# Mutating a helical minibinder against Mini-ribonuclease 3

Target, Mini-ribonuclease 3 from the Terrabacteria group: MLQHSGLTLAYLGDALYDLLVREQLIAQGETKVDVLHNRAIQYTSASGQHQAYRLIEPHLTEEEQTIFKRGRNAKTQRKAKNQDLSDYRQATGLEALFGYLYLDNQIERIDELMTMIMEDQ

Starting design, a 94-residue minibinder: SLSEEERERLREQIEAYKAFLKEKRKRLRRAKRYLKLLRKEAKEFREKNPGGGKEEKRRYKRKIEGAKLLIEAIRRFKVRARRGLRAVRAALAQ

In silico complex, binder last:
């Protein structure tokens, strides 16, 4: 963890978040690969992850907010429109948060946050 | 020698390690299946977009690397837990 860059944490968190989204959708009854992919994108896209952050932000600890900001502020060489860049920065922050929590073995916290993100009610 | 209270604490640690390893084996299977799915999706995307879709191809590559990192992290947790389990079992056997 101490030797991991914000980008490495974000790569780990990106894969973890996508996996958790897909597992939740499967648990809800979706088994078709094409439908699973298309539905997962609504959560795993940069804009979807930005929205996910807005949902969990009020519930984050000070430590978790610090980790998110580290990921958000990590250097990136993206060739995107200004609005797309903002979404990617927020998504990178979310991904870094999930990567950090996982490496710290905070599995119950991850599950709690995923419930906030994906619950219809 | 160990008191009965100390022995009971060690037994509880053994059960905790076993539960942790069971959960990590489950997560490892899921992560490996996910990596297989990603590789299949990436292959199908390349076949449908032989000369295009560079940004999406990059996203697949990044996600595949992330999945490999996830698998490695789970393996490291399992190795550490197995070492801990062996140590507690050795302590209880004294």

The site on the target was mostly helical. It combined a hydrophobic patch (Leu12, Ala15, Leu16, Leu19, Tyr102, Leu103 and Ile107) with charged residues (Asp14, Asp18, Arg22, Glu23 and Glu95) and a loop residue, Asn105. The binder met this surface with its first and second helices.

Every structure and binding outcome described here was computed, not measured. Each variant was made from the working design, meaning the best design up to that point, and compared with it.

## L70P

L70P, in the binder's second helix, was strongly disfavored by the calculation. Leu70 had rested against the target's Leu12, Leu16 and Tyr102, whereas the proline variant could not be placed reliably. Proline offers less hydrophobic surface and lacks the backbone NH that a helix uses for hydrogen bonding, so it probably harmed both packing and helix.

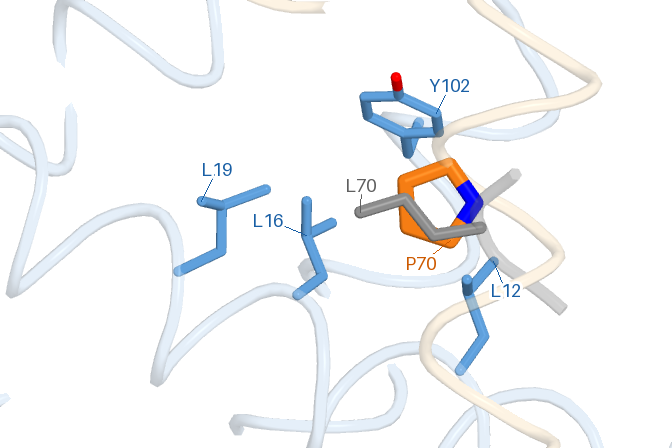
L70P with the old side chain in gray, the new one in orange, and target residues Leu12, Leu16, Leu19 and Tyr102 in blue. Each close-up shows one of several predicted models, with close polar atoms joined by dashes; the discussion ignores those that don't recur across predictions.

## R62H

R62H was expected to reduce affinity. From the second helix, Arg62 had lain against the target's Tyr11 and formed salt bridges with Asp14 and Glu95, despite the like charge of target Arg78 nearby. With histidine, the binding arrangement was uncertain. Shorter and mostly neutral, histidine was probably a poor partner for those acids.

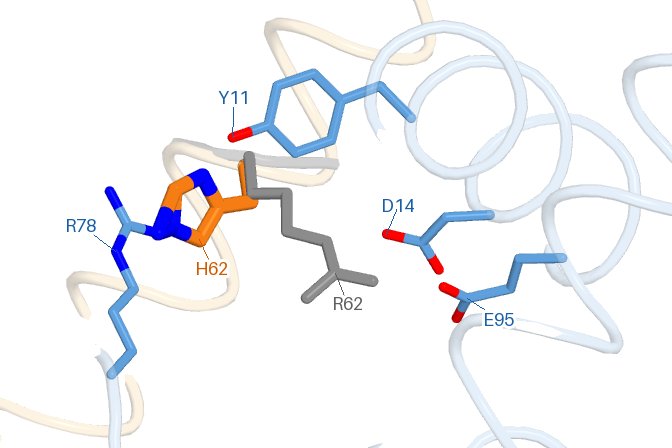
R62H beside target residues Tyr11, Asp14, Arg78 and Glu95.

## L37R

The calculation disfavored L37R, in the first helix. Leu37 had leaned on the target's Arg22, and the variant gave no dependable complex. Leucine can pack along an arginine's carbon chain without any charge penalty, while another arginine may have been repelled.

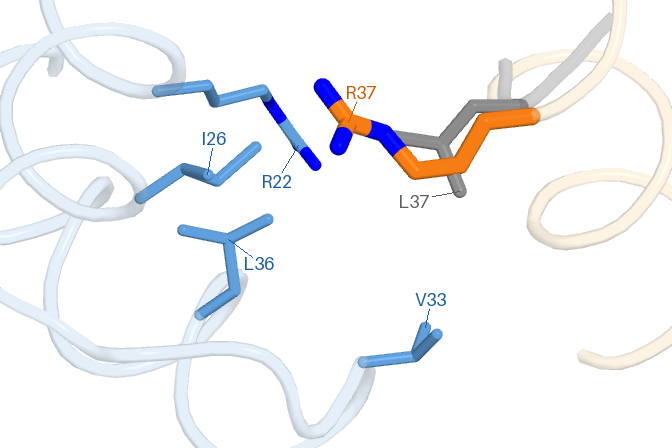
L37R overlaid on the earlier design's pose, with target residues Arg22, Ile26, Val33 and Leu36.

## Y34L

A large drop in affinity was predicted for Y34L. Tyr34, in the first helix, had nestled among the target's Ala15, Asp18, Leu19 and Arg22 and hydrogen-bonded to Asp18. The leucine variant had no clear placement. This partly polar surface seemed to suit a broad ring tipped with a hydroxyl, though losing both together left their separate contributions unknown.

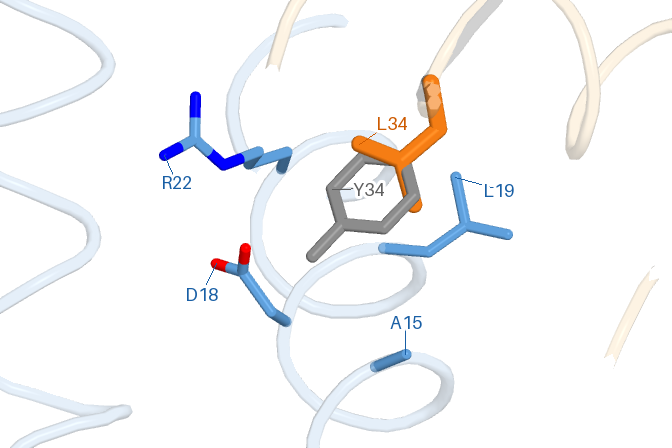
Y34L overlaid on the earlier design's pose, with target residues Ala15, Asp18, Leu19 and Arg22.

## R27V

R27V, also in the first helix, was disfavored. Arg27 had reached the target's Ile107, and with valine the complex could not be modelled convincingly. Although valine is hydrophobic like that partner, it may have been too short, and its branching next to the backbone is a poor fit for helices.

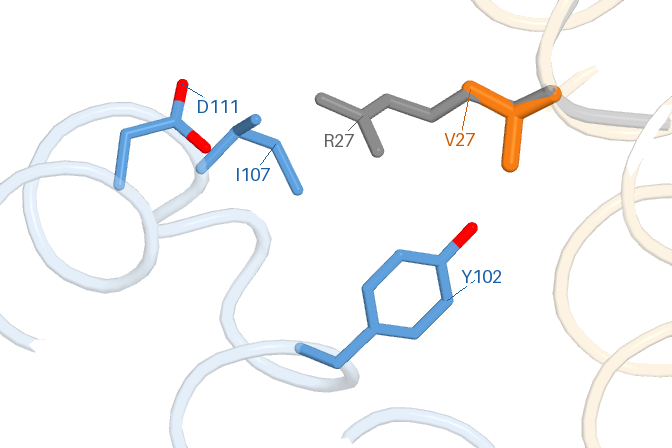
R27V near target residues Tyr102, Ile107 and Asp111.

## L70Y

L70Y was expected to weaken binding. Where leucine had fitted against the target's Leu12, Leu16 and Tyr102, tyrosine left the binder without a well-defined position. The larger ring and its polar hydroxyl were probably hard to accommodate, although the computed penalty was smaller than for proline.

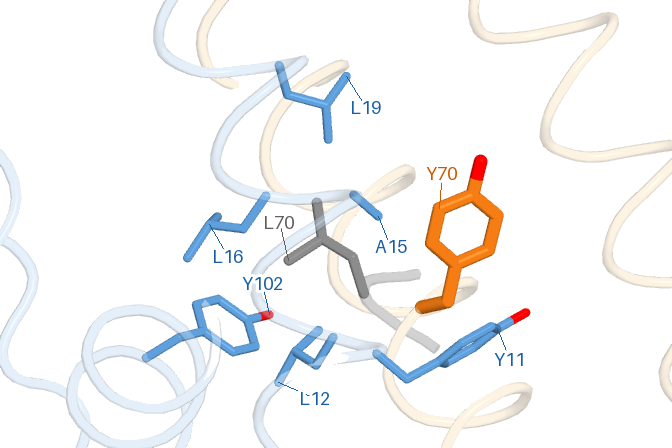
L70Y among target residues Tyr11, Leu12, Ala15, Leu16, Leu19 and Tyr102.

## G66L

G66L, in the second helix, lowered the predicted affinity. Gly66 had only grazed the target's Tyr11, Leu12 and Ala15, and the leucine variant could not be docked with confidence. Sparse contact can look like a cavity waiting to be filled, but here glycine may have been what let the helix approach so closely.

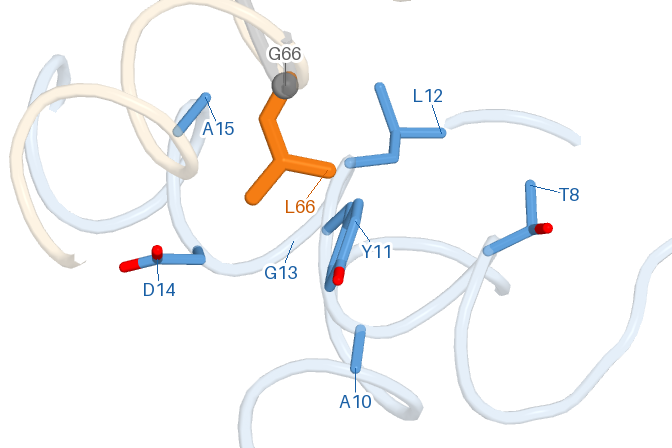
G66L overlaid on the earlier design's pose, with target residues including Thr8, Tyr11, Leu12 and Ala15.

## G66F

The calculation also disfavored G66F. Glycine's light contact with the target's Tyr11, Leu12 and Ala15 again gave way to an uncertain complex. That both an aliphatic and an aromatic side chain fared worse suggested a shortage of room.

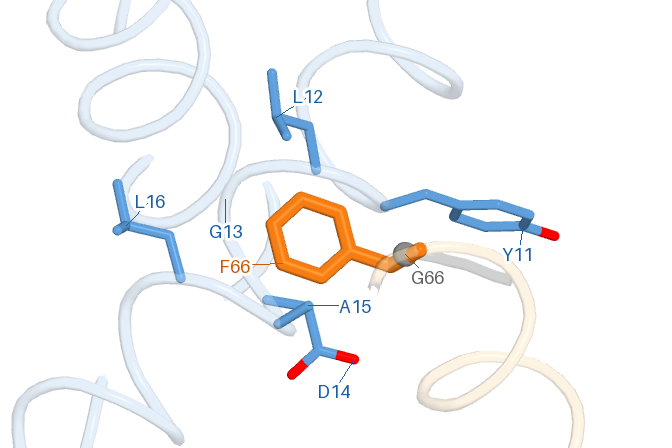
G66F overlaid on the earlier design's pose, with target residues Tyr11 through Leu16.

## R27H

R27H was expected to enhance affinity greatly, and it became part of the working design. Arg27 had rested against the target's Ile107. His27 kept that contact while also packing against the target's Tyr102 and hydrogen-bonding to it. Elsewhere, binder Glu65 gained contact with target Tyr11, and binder Leu70 lost contact with target Leu12.

Histidine's compact ring offers a flat face together with polar nitrogens, a plausible match for tyrosine. Valine had offered neither feature.

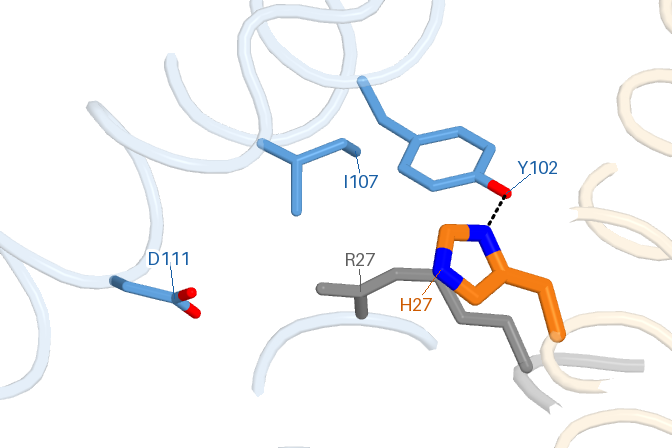
R27H near target residues Tyr102, Ile107 and Asp111.

## A67L

A67L, made in the design now carrying His27, was heavily disfavored. Ala67 had just brushed the target's Ala15 from the second helix, and no trustworthy arrangement emerged with leucine. As at neighboring Gly66, extra bulk probably held the binder away from the target helix.

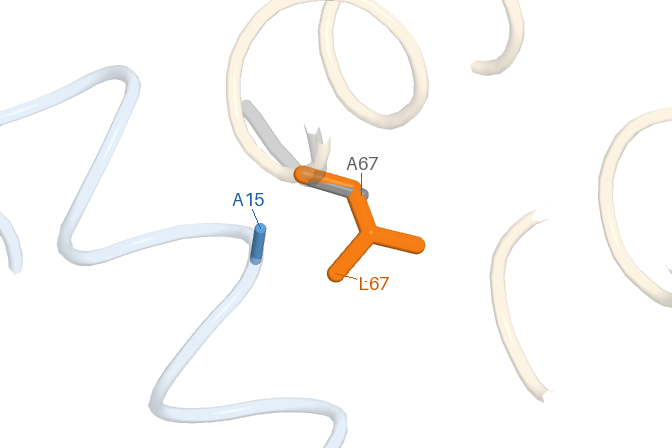
A67L opposite target residue Ala15.

## K24H

K24H, in the first helix, was predicted to reduce affinity sharply. Lys24 had hydrogen-bonded to Asn105 in the target's loop, while the histidine variant had no reliable placement. Histidine can form hydrogen bonds too, but it may have lacked the reach and flexibility needed here.

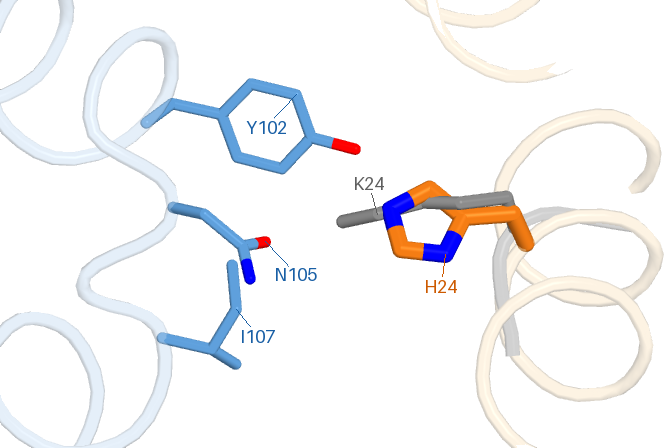
K24H overlaid on the earlier design's pose, with target residues Tyr102, Asn105 and Ile107.

## H27S

The calculation disfavored H27S. Serine only skimmed the target's Tyr102, giving up histidine's hydrogen bond and its packing against Tyr102 and Ile107. Binder Leu70 regained contact with target Leu12, but that did not compensate. Polarity alone appeared insufficient at position 27 without the size and shape of the ring.

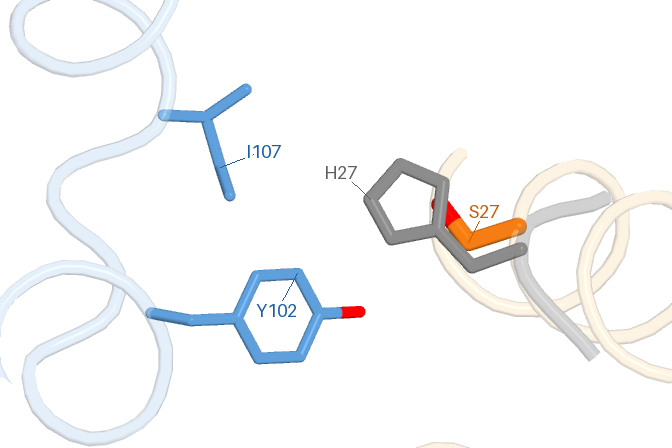
H27S beside target residues Tyr102 and Ile107.

## K24L

Lower affinity was expected for K24L. The hydrogen bond to the target's Asn105 disappeared, and the binder adopted a different pose in which Leu24 met target Leu19. That hydrophobic contact therefore belonged to a rearranged interface. Together with K24H, the result suggested that lysine's link to the loop helped set the binder's position.

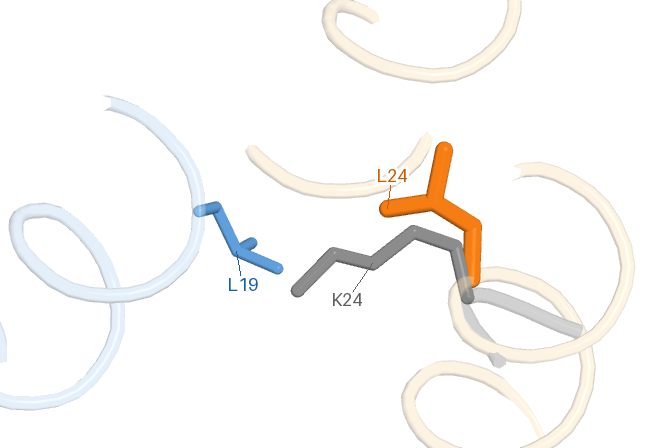
K24L with the old binder overlaid on the new pose, beside target residue Leu19.

## Y60K

Y60K, in the second helix, was strongly disfavored. Tyrosine and lysine alike made only glancing contact with the target's His37, and the differences lay elsewhere. Binder Arg62 lost its salt bridges to target Asp14 and Glu95, and binder Glu65 left target Tyr11, although binder Leu70 regained target Leu12. Tyr60 may have helped position this stretch of helix, or another positive charge may have unsettled an already basic segment.

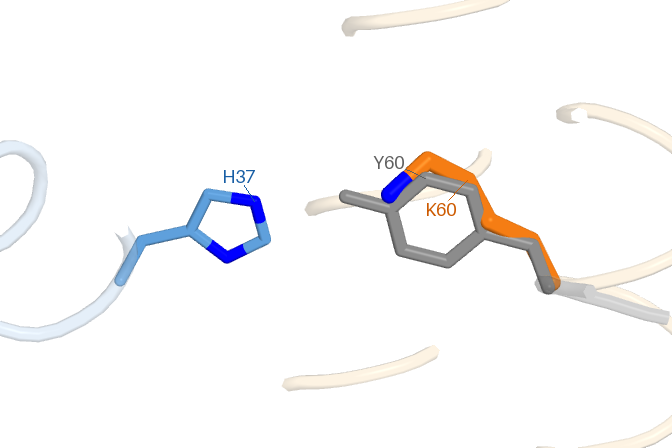
Y60K near target residue His37.

## R76E

R76E was favored by the calculation and joined R27H in the working design. Neither arginine nor glutamate at this second-helix position had a lasting contact with the target. Binder Leu70 regained target Leu12, but that had also happened in disfavored variants, so the contacts did not explain the gain. One possibility is that glutamate eased charge repulsion within a helix rich in lysine and arginine.

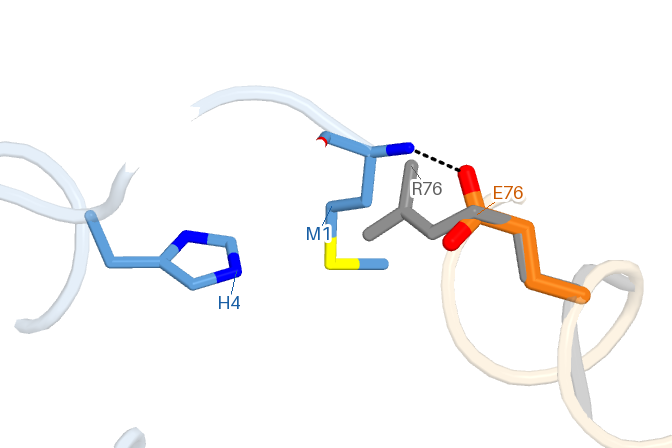
R76E with target residues Met1 and His4.

## L38D

L38D, made in the design carrying His27 and Glu76, was expected to reduce affinity substantially. Leu38, in the first helix, had made only faint contact with the target's Asp18, and the aspartate variant could not be positioned with any certainty. Placing an acid near Asp18 probably caused repulsion, and aspartate also supports a helix less well than leucine.

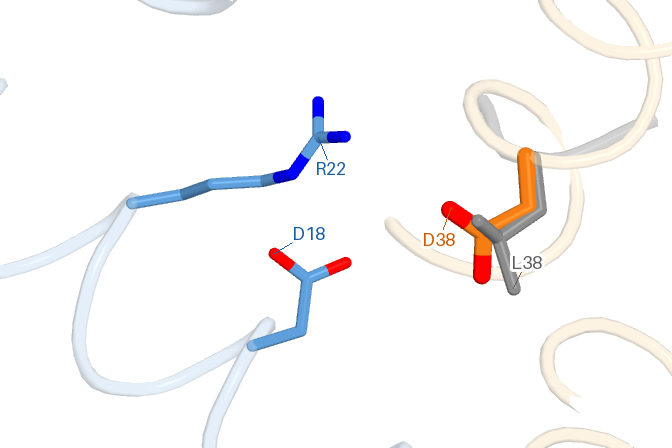
L38D overlaid on the earlier design's pose, with target residues Asp18 and Arg22.

## L69M

L69M left the predicted affinity essentially unchanged and was not kept. Leu69, in the second helix, had sat against the target's Leu12. The longer methionine reached Thr8 and Tyr11 as well, but binder Leu70 lost contact with target Leu16. The gain and the loss may have cancelled out.

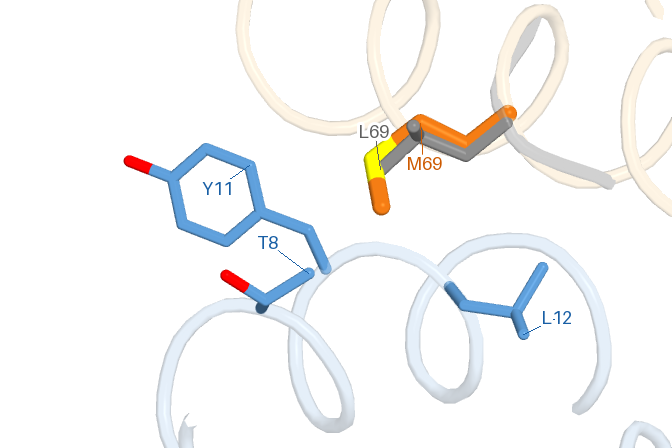
L69M beside target residues Thr8, Tyr11 and Leu12.

## R59A

The calculation was about neutral toward R59A, and the working design kept Arg59. Neither side chain engaged the target consistently from this second-helix position, which fitted with arginine's length and charge being dispensable here.

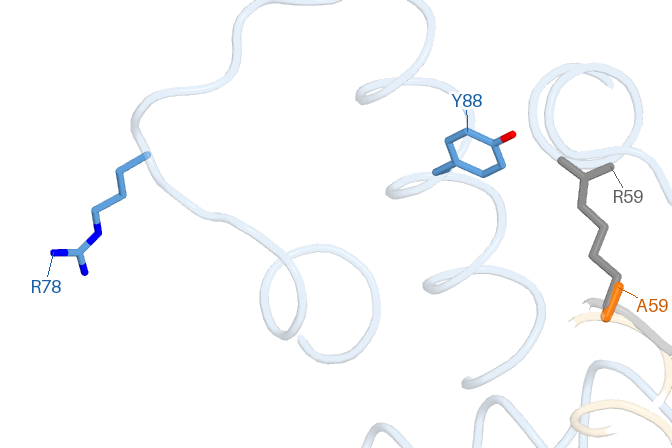
R59A with target residues Arg78 and Tyr88.

## A73W

A73W, in the second helix, was disfavored by a wide margin. Ala73 had lightly touched the target's Leu12 and Leu103. Tryptophan pressed against target His4 and Leu103, and binder Lys24 gained a hydrogen bond to target Tyr102. However, binder Leu70 lost target Leu16, and binder Phe77 lost target Asn105. The bulky ring seemed to make its own contacts at the expense of the surrounding fit.

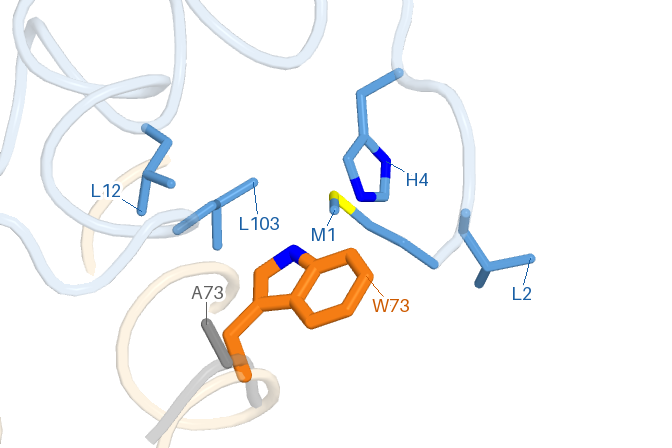
A73W among target residues Met1, Leu2, His4, Leu12 and Leu103.

## The final design: R27H and R76E

The best design carried R27H and R76E. It was strongly favored over the start, and its interface was predicted with confidence.

Final sequence: SLSEEERERLREQIEAYKAFLKEKRKHLRRAKRYLKLLRKEAKEFREKNPGGGKEEKRRYKRKIEGAKLLIEAIREFKVRARRGLRAVRAALAQ

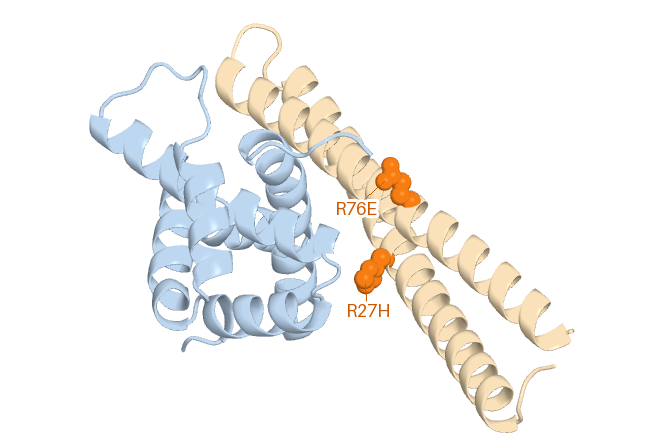
The final complex, with the target in pale blue, the binder in pale orange, and the side chains changed by R27H and R76E as orange spheres.

## What this target wants from a binder

The predictions favored a hydrophobic face on the binder's second helix. Leu70 covered the target's Leu12, Leu16 and Tyr102, and either leucine or methionine served at position 69. Binder Ile74 and Phe77 extended the packing around target Tyr102, though neither was varied.

On the first helix, the calculation preferred rings that could both pack and hydrogen-bond: His27 against target Tyr102, and Tyr34 against target Asp18. It also favored a long, flexible Lys24 reaching target Asn105 and an uncharged Leu37 alongside target Arg22.

Complementary charges completed the modelled interface. Binder Arg62, preferred over histidine, paired with target Asp14 and Glu95. The binder's Arg30, Glu41 and Lys63, all untested, paired with the target's Glu23, Arg22 and Asp14, respectively. Tyr60 and Glu76 in the binder were favored over positively charged alternatives despite having little or no direct contact.

The predictions argued against bulky replacements for the binder's small Gly66, Ala67 and Ala73, against proline or tyrosine at position 70, and against charges at positions 37 and 38 that matched those of nearby target residues. Added contact was favored at position 27, where most of the surrounding interface stayed intact, but it brought no predicted benefit at positions 69 and 73, where Leu70 lost its hold on the target's Leu16.